Engineer: A phenylalanine just short of the closing pair of glycines marks this site on the molybdopterin synthase sulfur carrier subunit from Hyosella rhizosphaerae.

The target is: MRLVDDVTVTVRFFAAACRAAGAAEELVTVSEGTLLGELVDSLSVRSDELSRVLSRCQFLVDEEAVSNHDVVLRPGCTVDALPPFAGG

The starting nanobody is: QVQLVESGGGLVQAGGSLRLSCAASGYFDGVDFLGWFRQAPGKEREGVAAMMISVDLPLYADSVKGRFTISRDKGKNTVYLQMDSLKPEDTATYYCAAIKLGPGYWEPLHWGQGTQVTVSS

In silico complex, binder last:
């Protein structure tokens, strides 16, 4: 068994992602070293609707666009889920 | 207040290209995106593409992804919509918009006058 510090991140859900998540913003606790993709996967298990929307989202981490989901989430970072624009 | 002026619309054959421009001026309080909506006769206005001002991140409607490219000239505060591989179903009035991103919605705050794009088959 290995001990890892918990990390708290803020997830902001916009537009269709907010509707699917049922919240505009959440504090989420993850293990130290968690990747963005792992966070997205964990959120996706909540419902089929949220899974579908998140699979089509682009993400920001601390207001920077990310090119892939291999970004390590830093303590206190903000993750923004931005769905396709036509979801208006 | 933001003022938005579109240009670049016209008539083009299917498979052709057009480039729309939107010059934005004024005060950008509360605006997260500059982008494009379109409206065909008898249809609701729908989102096409938007540029997130703070990070220059483009977002696209699924129907135009891969065919349209939004870009921005920071120095001129202008956004462009390069439209390639145009189809008759792209025929619409295209509106530039200043958009606030809110929980659960895209809120257009200001609109341009619109520019007509007609794609003949």

How do they meet?

Analyst: That phenylalanine, target F85, rests against binder F37, A50, I99 and W106, and shares a backbone hydrogen bond with binder Y60. CDR2 covers target Q58 and L60, while CDR3 reaches target F14, A15 and R19. Numbering is sequential along each chain. The structures are predictions, and every binding change is computed from them, not measured.

Engineer: What does A50I/L101I do?

Analyst: It is predicted to bind far worse. Binder A50 in CDR2 touches target F85, and binder L101 in CDR3 touches target F14. The variant has no reliable pose, so crowding by the bulkier I50 is only a guess.

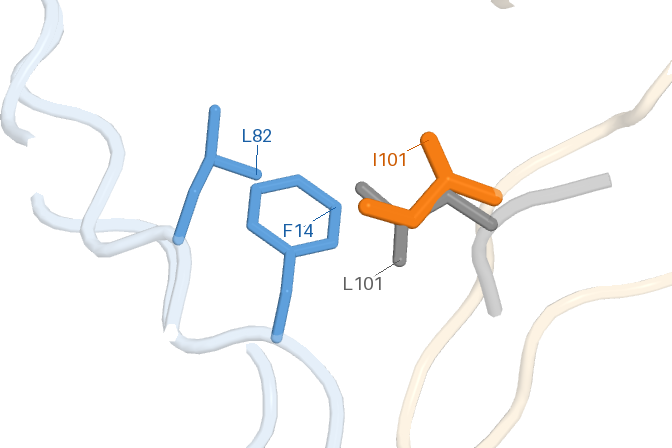
L101I beside target F14 and L82, with the old side chain gray, the new one orange and target residues blue. Here and below, any dashes link polar atoms that lie close in one sampled model; the discussion ignores those that don't recur across predictions.

Engineer: And L101I with a different partner, as L57S/L101I?

Analyst: That is expected to hurt. Binder L57 in CDR2 only grazes target Q58, L60, A65 and L82, and the variant cannot be placed with confidence. Both variants share L101I, which casts suspicion on it without isolating it.

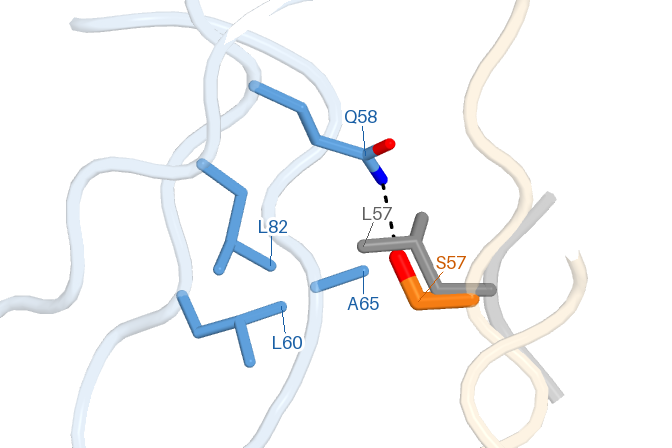
L57S near target Q58, L60, A65 and L82.

Engineer: What about P58G/L59Y in CDR2?

Analyst: The calculation strongly disfavors it. Binder P58 hydrogen-bonds through its backbone to target Q58, and binder L59 lies against target Q58 and L82. Glycine may loosen the loop and tyrosine may fit poorly, but the new contacts are too uncertain to tell.

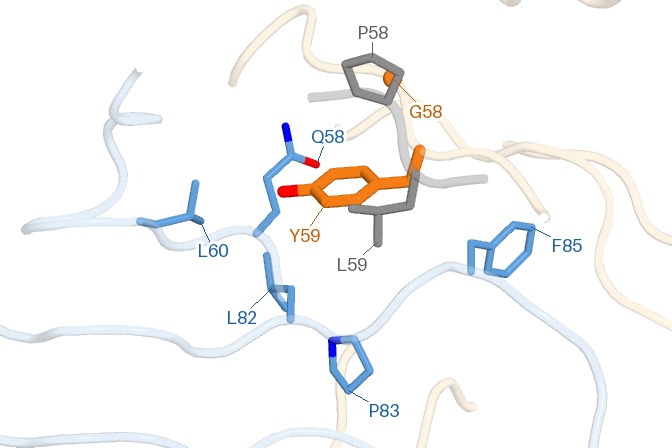
P58G/L59Y with target Q58, L60, L82 and F85.

Engineer: How does M52L/Y105E fare?

Analyst: It is predicted to bind better and becomes the working design. In CDR2, leucine keeps methionine's hydrophobic contact with target L60. In CDR3, tyrosine skims target A15 and R19, whereas glutamate skims target F14 and A15. Binder W106 gains packing against target F14, which may contribute, though neither mutation can take sole credit.

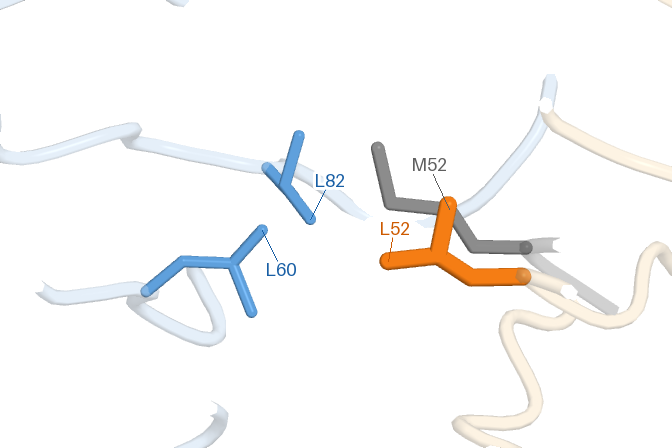
M52L next to target L60 and L82.

Engineer: From there, L59D/G104A?

Analyst: It comes out behind. Binder position 59 leaves target Q58 for target P84 and F85, hydrogen-bonding to the latter's backbone. Position 104 shifts its backbone bond from target A15 to R19, while binder G102 and P103 pick up target A15. However, binder Y60 loses its bond to target F85, and binder W106 loses target F14 and L82. Those losses may outweigh the gains.

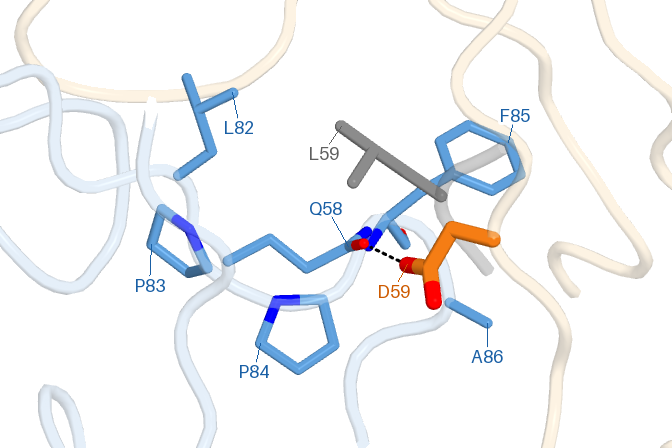
L59D among target Q58, L82, P84 and F85.

Engineer: What happens with L52M/D56P?

Analyst: Binding is predicted to weaken. Binder position 52 still meets target L60, and neither residue at 56 makes a lasting contact. Binder L57 gains target L60, but binder W106 slips off target F14 and L82. Proline might reshape CDR2, although its effect is not separated from the methionine's.

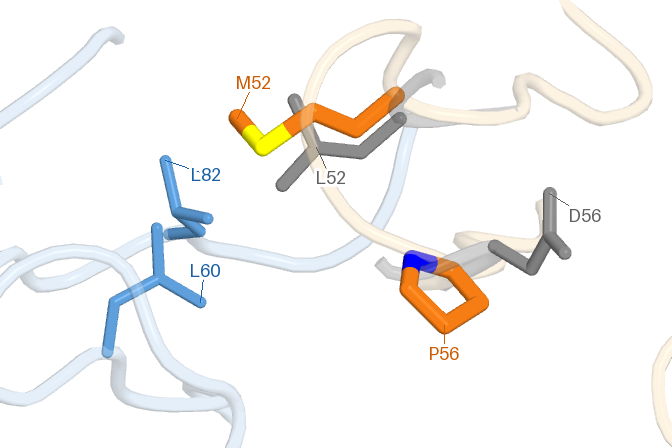
L52M/D56P with target L60 and L82.

Engineer: And replacing two CDR3 glycines, G102T/G104L?

Analyst: This is expected to help, and both mutations join the working design. Binder T102 only brushes target F14 and A15. The backbone at 104 trades target A15 for R19, while binder P103 now bonds to the backbone of target A15 and leans on target A24. Binder W106 loses target F14 and L82 here too, so those contacts seem dispensable. Having fewer flexible glycines may steady the loop.

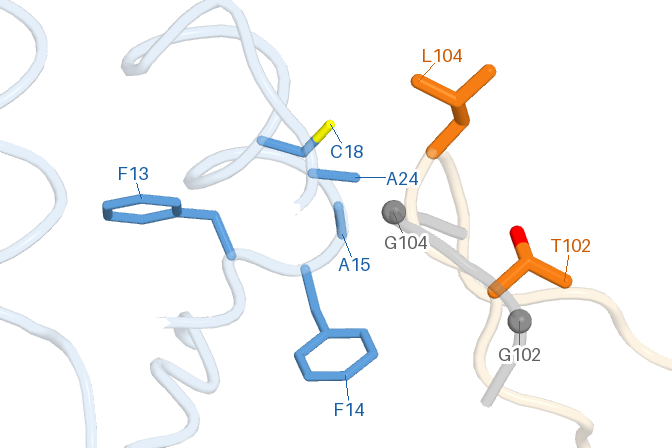
G102T/G104L near target F14, A15, C18 and A24.

Engineer: What of L101N/L104V?

Analyst: It falls far behind in the prediction. Binder N101 still touches target F14 and adds a hydrogen bond to the backbone of target A15. Binder V104 loses the bond to target R19, binder L59 leaves target Q58, and binder L57 gains target L60. A polar amide may be a poor substitute for leucine beside an aromatic ring.

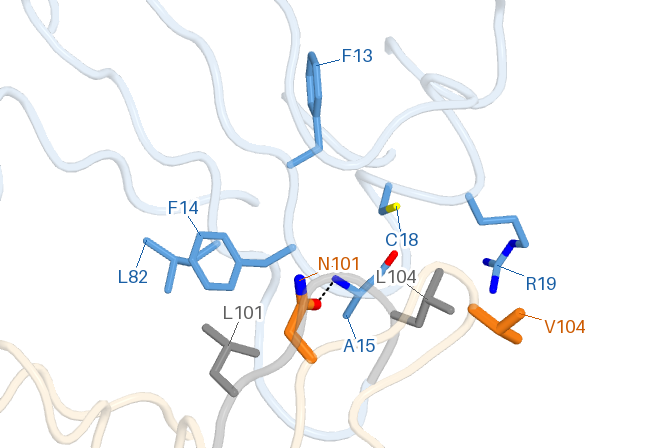
L101N/L104V with target F14, A15 and R19.

Engineer: Back in CDR2, P58K/L59I?

Analyst: Predicted binding is much weaker. Binder K58 keeps the backbone bond to target Q58, and binder I59 extends its packing to target L82, P84 and F85. Yet binder F37 and I99 both lose target F85, and binder W106 loses target A15. The extra local contact seems to come at the expense of the pocket around target F85.

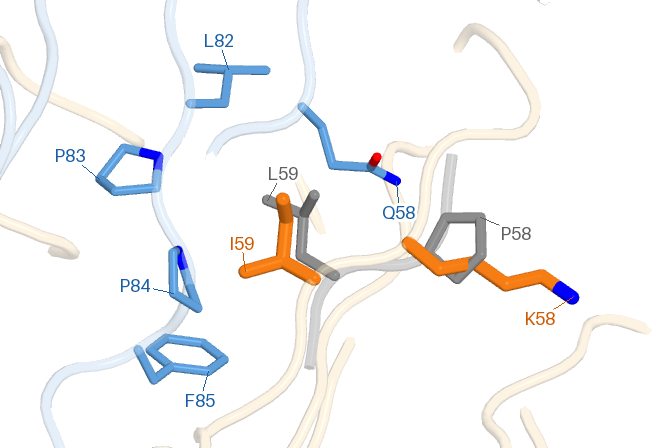
P58K/L59I beside target Q58, L82, P84 and F85.

Engineer: How about L57F/P103V?

Analyst: It is expected to hurt badly. Binder F57 presses on target Q58 and A65, which leucine only grazes, and binder V103 keeps proline's contacts. Binder P58 loses its bond to target Q58, and binder W106 loses target P83. The larger ring may be displacing CDR2.

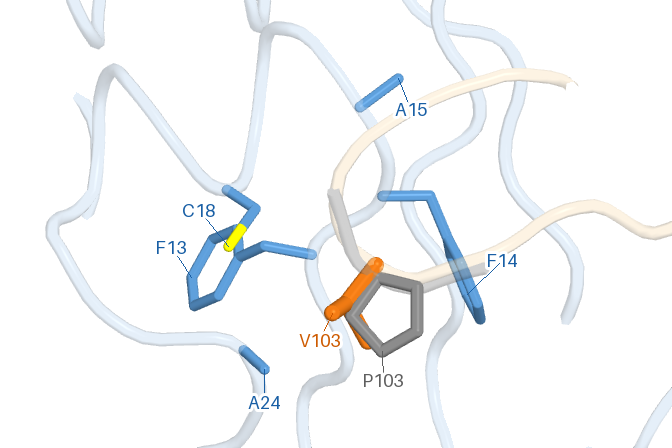
P103V near target F14, A15 and A24.

Engineer: And P103F/L104V?

Analyst: Predicted binding is about unchanged, so the working design stays. Binder F103 retains target A15 and A24 and adds packing on target R12 and F14. Binder T102 gains a backbone bond to target A15 as binder W106 loses touch with it. Binder V104 keeps the bond to target R19 here, so valine does not necessarily break it.

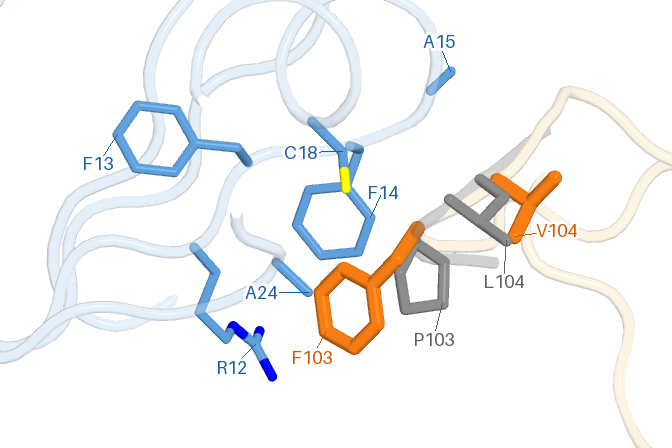
P103F/L104V with target R12, F14, A15 and A24.

Engineer: What does P58I/L101P give?

Analyst: A variant heavily disfavored by the calculation. The original residues hold target Q58 and F14, respectively, and no dependable pose shows what replaces those contacts. Removing a proline from one loop and adding one to another could distort either.

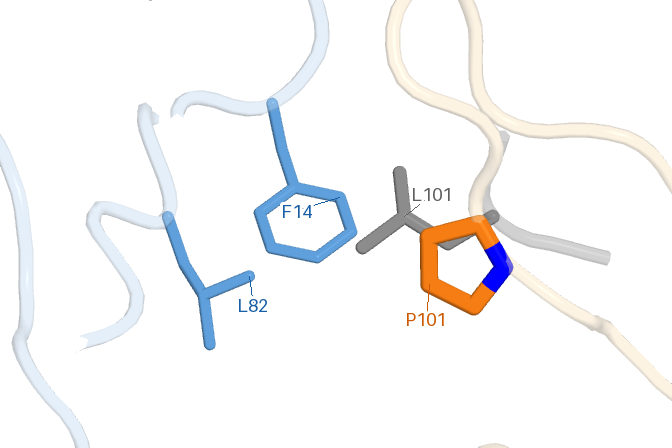
L101P beside target F14 and L82.

Engineer: Suppose two starting residues return, L104G/E105Y?

Analyst: That is predicted to bind worse. The backbone at binder position 104 still bonds to target R19, and position 105 stays peripheral, with tyrosine brushing target R19 as well as A15. The contacts do not explain the drop, though glycine's flexibility might.

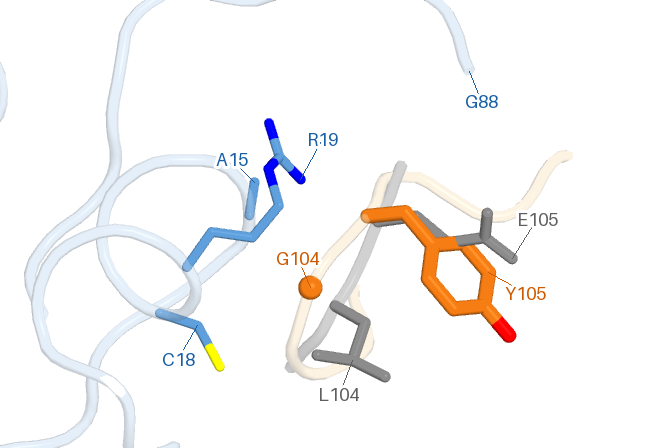
L104G/E105Y near target A15, C18, R19 and G88.

Engineer: What about I53L/W106F?

Analyst: It comes out ahead and is carried forward as the working design. Binder position 53 in CDR2 has no persistent contact either way. In CDR3, F106 keeps tryptophan's packing on target A15, P83 and F85, giving up target A86. The smaller ring may sit more comfortably, but an indirect effect of I53L is also possible.

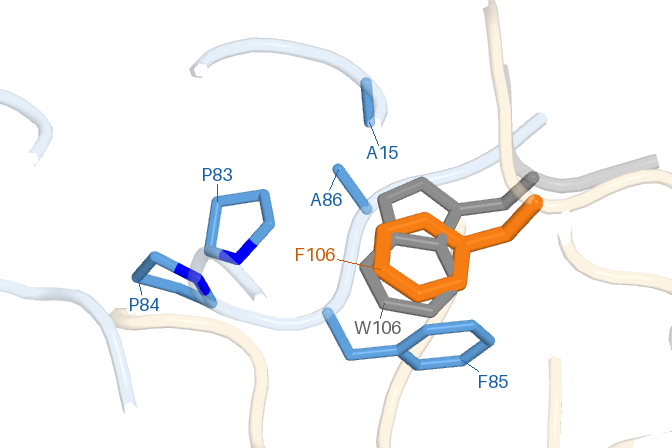
W106F among target A15, P83, F85 and A86.

Engineer: Then I99L/F106I, both in CDR3?

Analyst: The calculation disfavors it. Binder L99 stays on target F85, as does binder I106, but the latter no longer reaches target A15 or P83. Binder L59 also loses target Q58, while binder L101 gains target L82. A flat ring probably spans this patch better than a short, branched side chain.

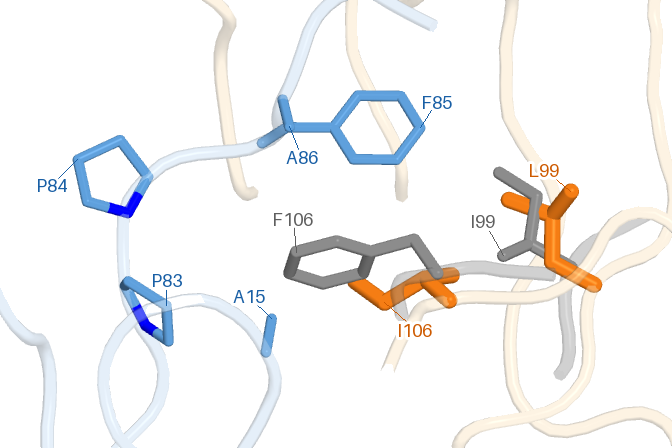
I99L/F106I with target A15, P83 and F85.

Engineer: And L52M/E105R, which reverses a charge?

Analyst: It comes out roughly level and is not kept. Methionine covers target L60 as leucine does, and arginine, like glutamate, only skims target A15. Unless the mutations offset each other, the sign of the charge at 105 matters little.

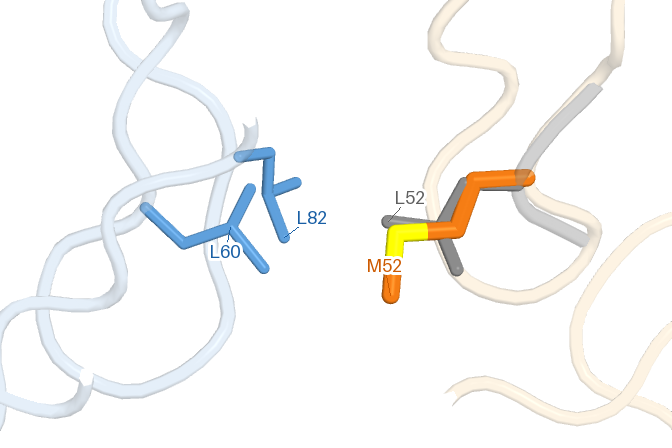
L52M next to target L60 and L82.

Engineer: How does L104G/F106W compare?

Analyst: It is predicted to weaken binding sharply. Binder G104 keeps the backbone bond to target R19, and binder W106 meets the same target A15, P83 and F85, so the contacts offer no explanation. The result does agree with the earlier variants that favor leucine over glycine and phenylalanine over tryptophan at these positions.

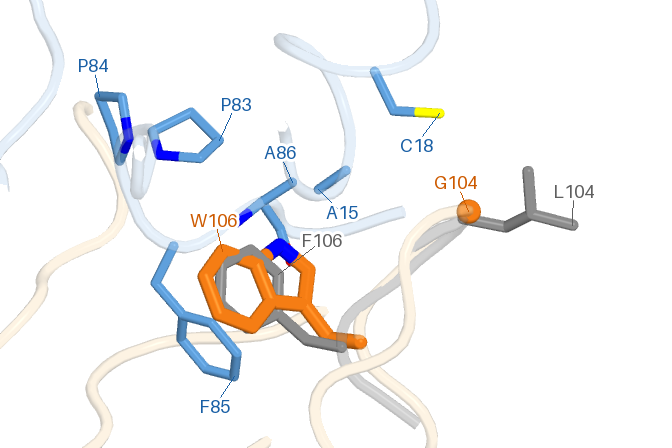
L104G/F106W near target A15, C18, P83 and F85.

Engineer: Which design is best overall?

Analyst: The one carrying M52L/I53L/G102T/G104L/Y105E/W106F, which has a confidently modelled interface and is predicted to bind far better than the start.

Its sequence is: QVQLVESGGGLVQAGGSLRLSCAASGYFDGVDFLGWFRQAPGKEREGVAAMLLSVDLPLYADSVKGRFTISRDKGKNTVYLQMDSLKPEDTATYYCAAIKLTPLEFEPLHWGQGTQVTVSS

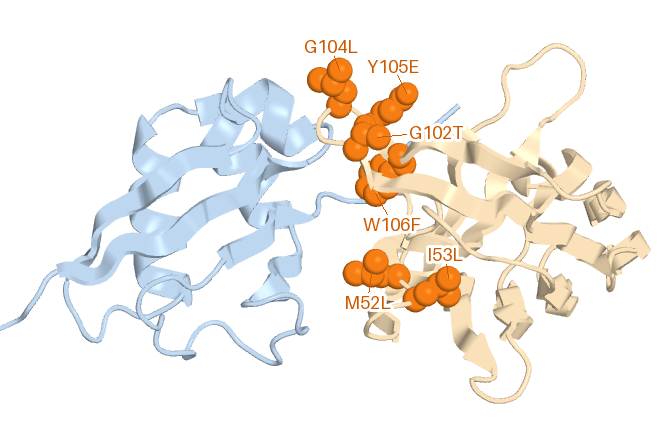
The final complex, with the target pale blue, the binder pale orange and side chains that differ from the start as orange spheres.

Engineer: So what does this target want from a binder?

Analyst: The predictions favor a hydrophobic pocket for target F85, built from binder F37, a small A50, I99 and an aromatic residue at 106, preferably phenylalanine. Binder Y60 adds a backbone bond to target F85, and binder D62 forms a salt bridge with target R56. In CDR2, leucine or methionine at 52 suits target L60, while binder L57, P58 and L59 hold target Q58. In CDR3, the favored pattern is leucine at 101 against target F14, threonine and leucine in place of the glycines at 102 and 104, and backbone bonds to target A15 and R19.

Every variant that alters binder position 50, 57, 58, 59 or 101 comes out behind, although paired mutations leave individual blame uncertain. The predictions also argue against gaining contacts at the cost of the pocket around target F85 or the backbone bonds beside it.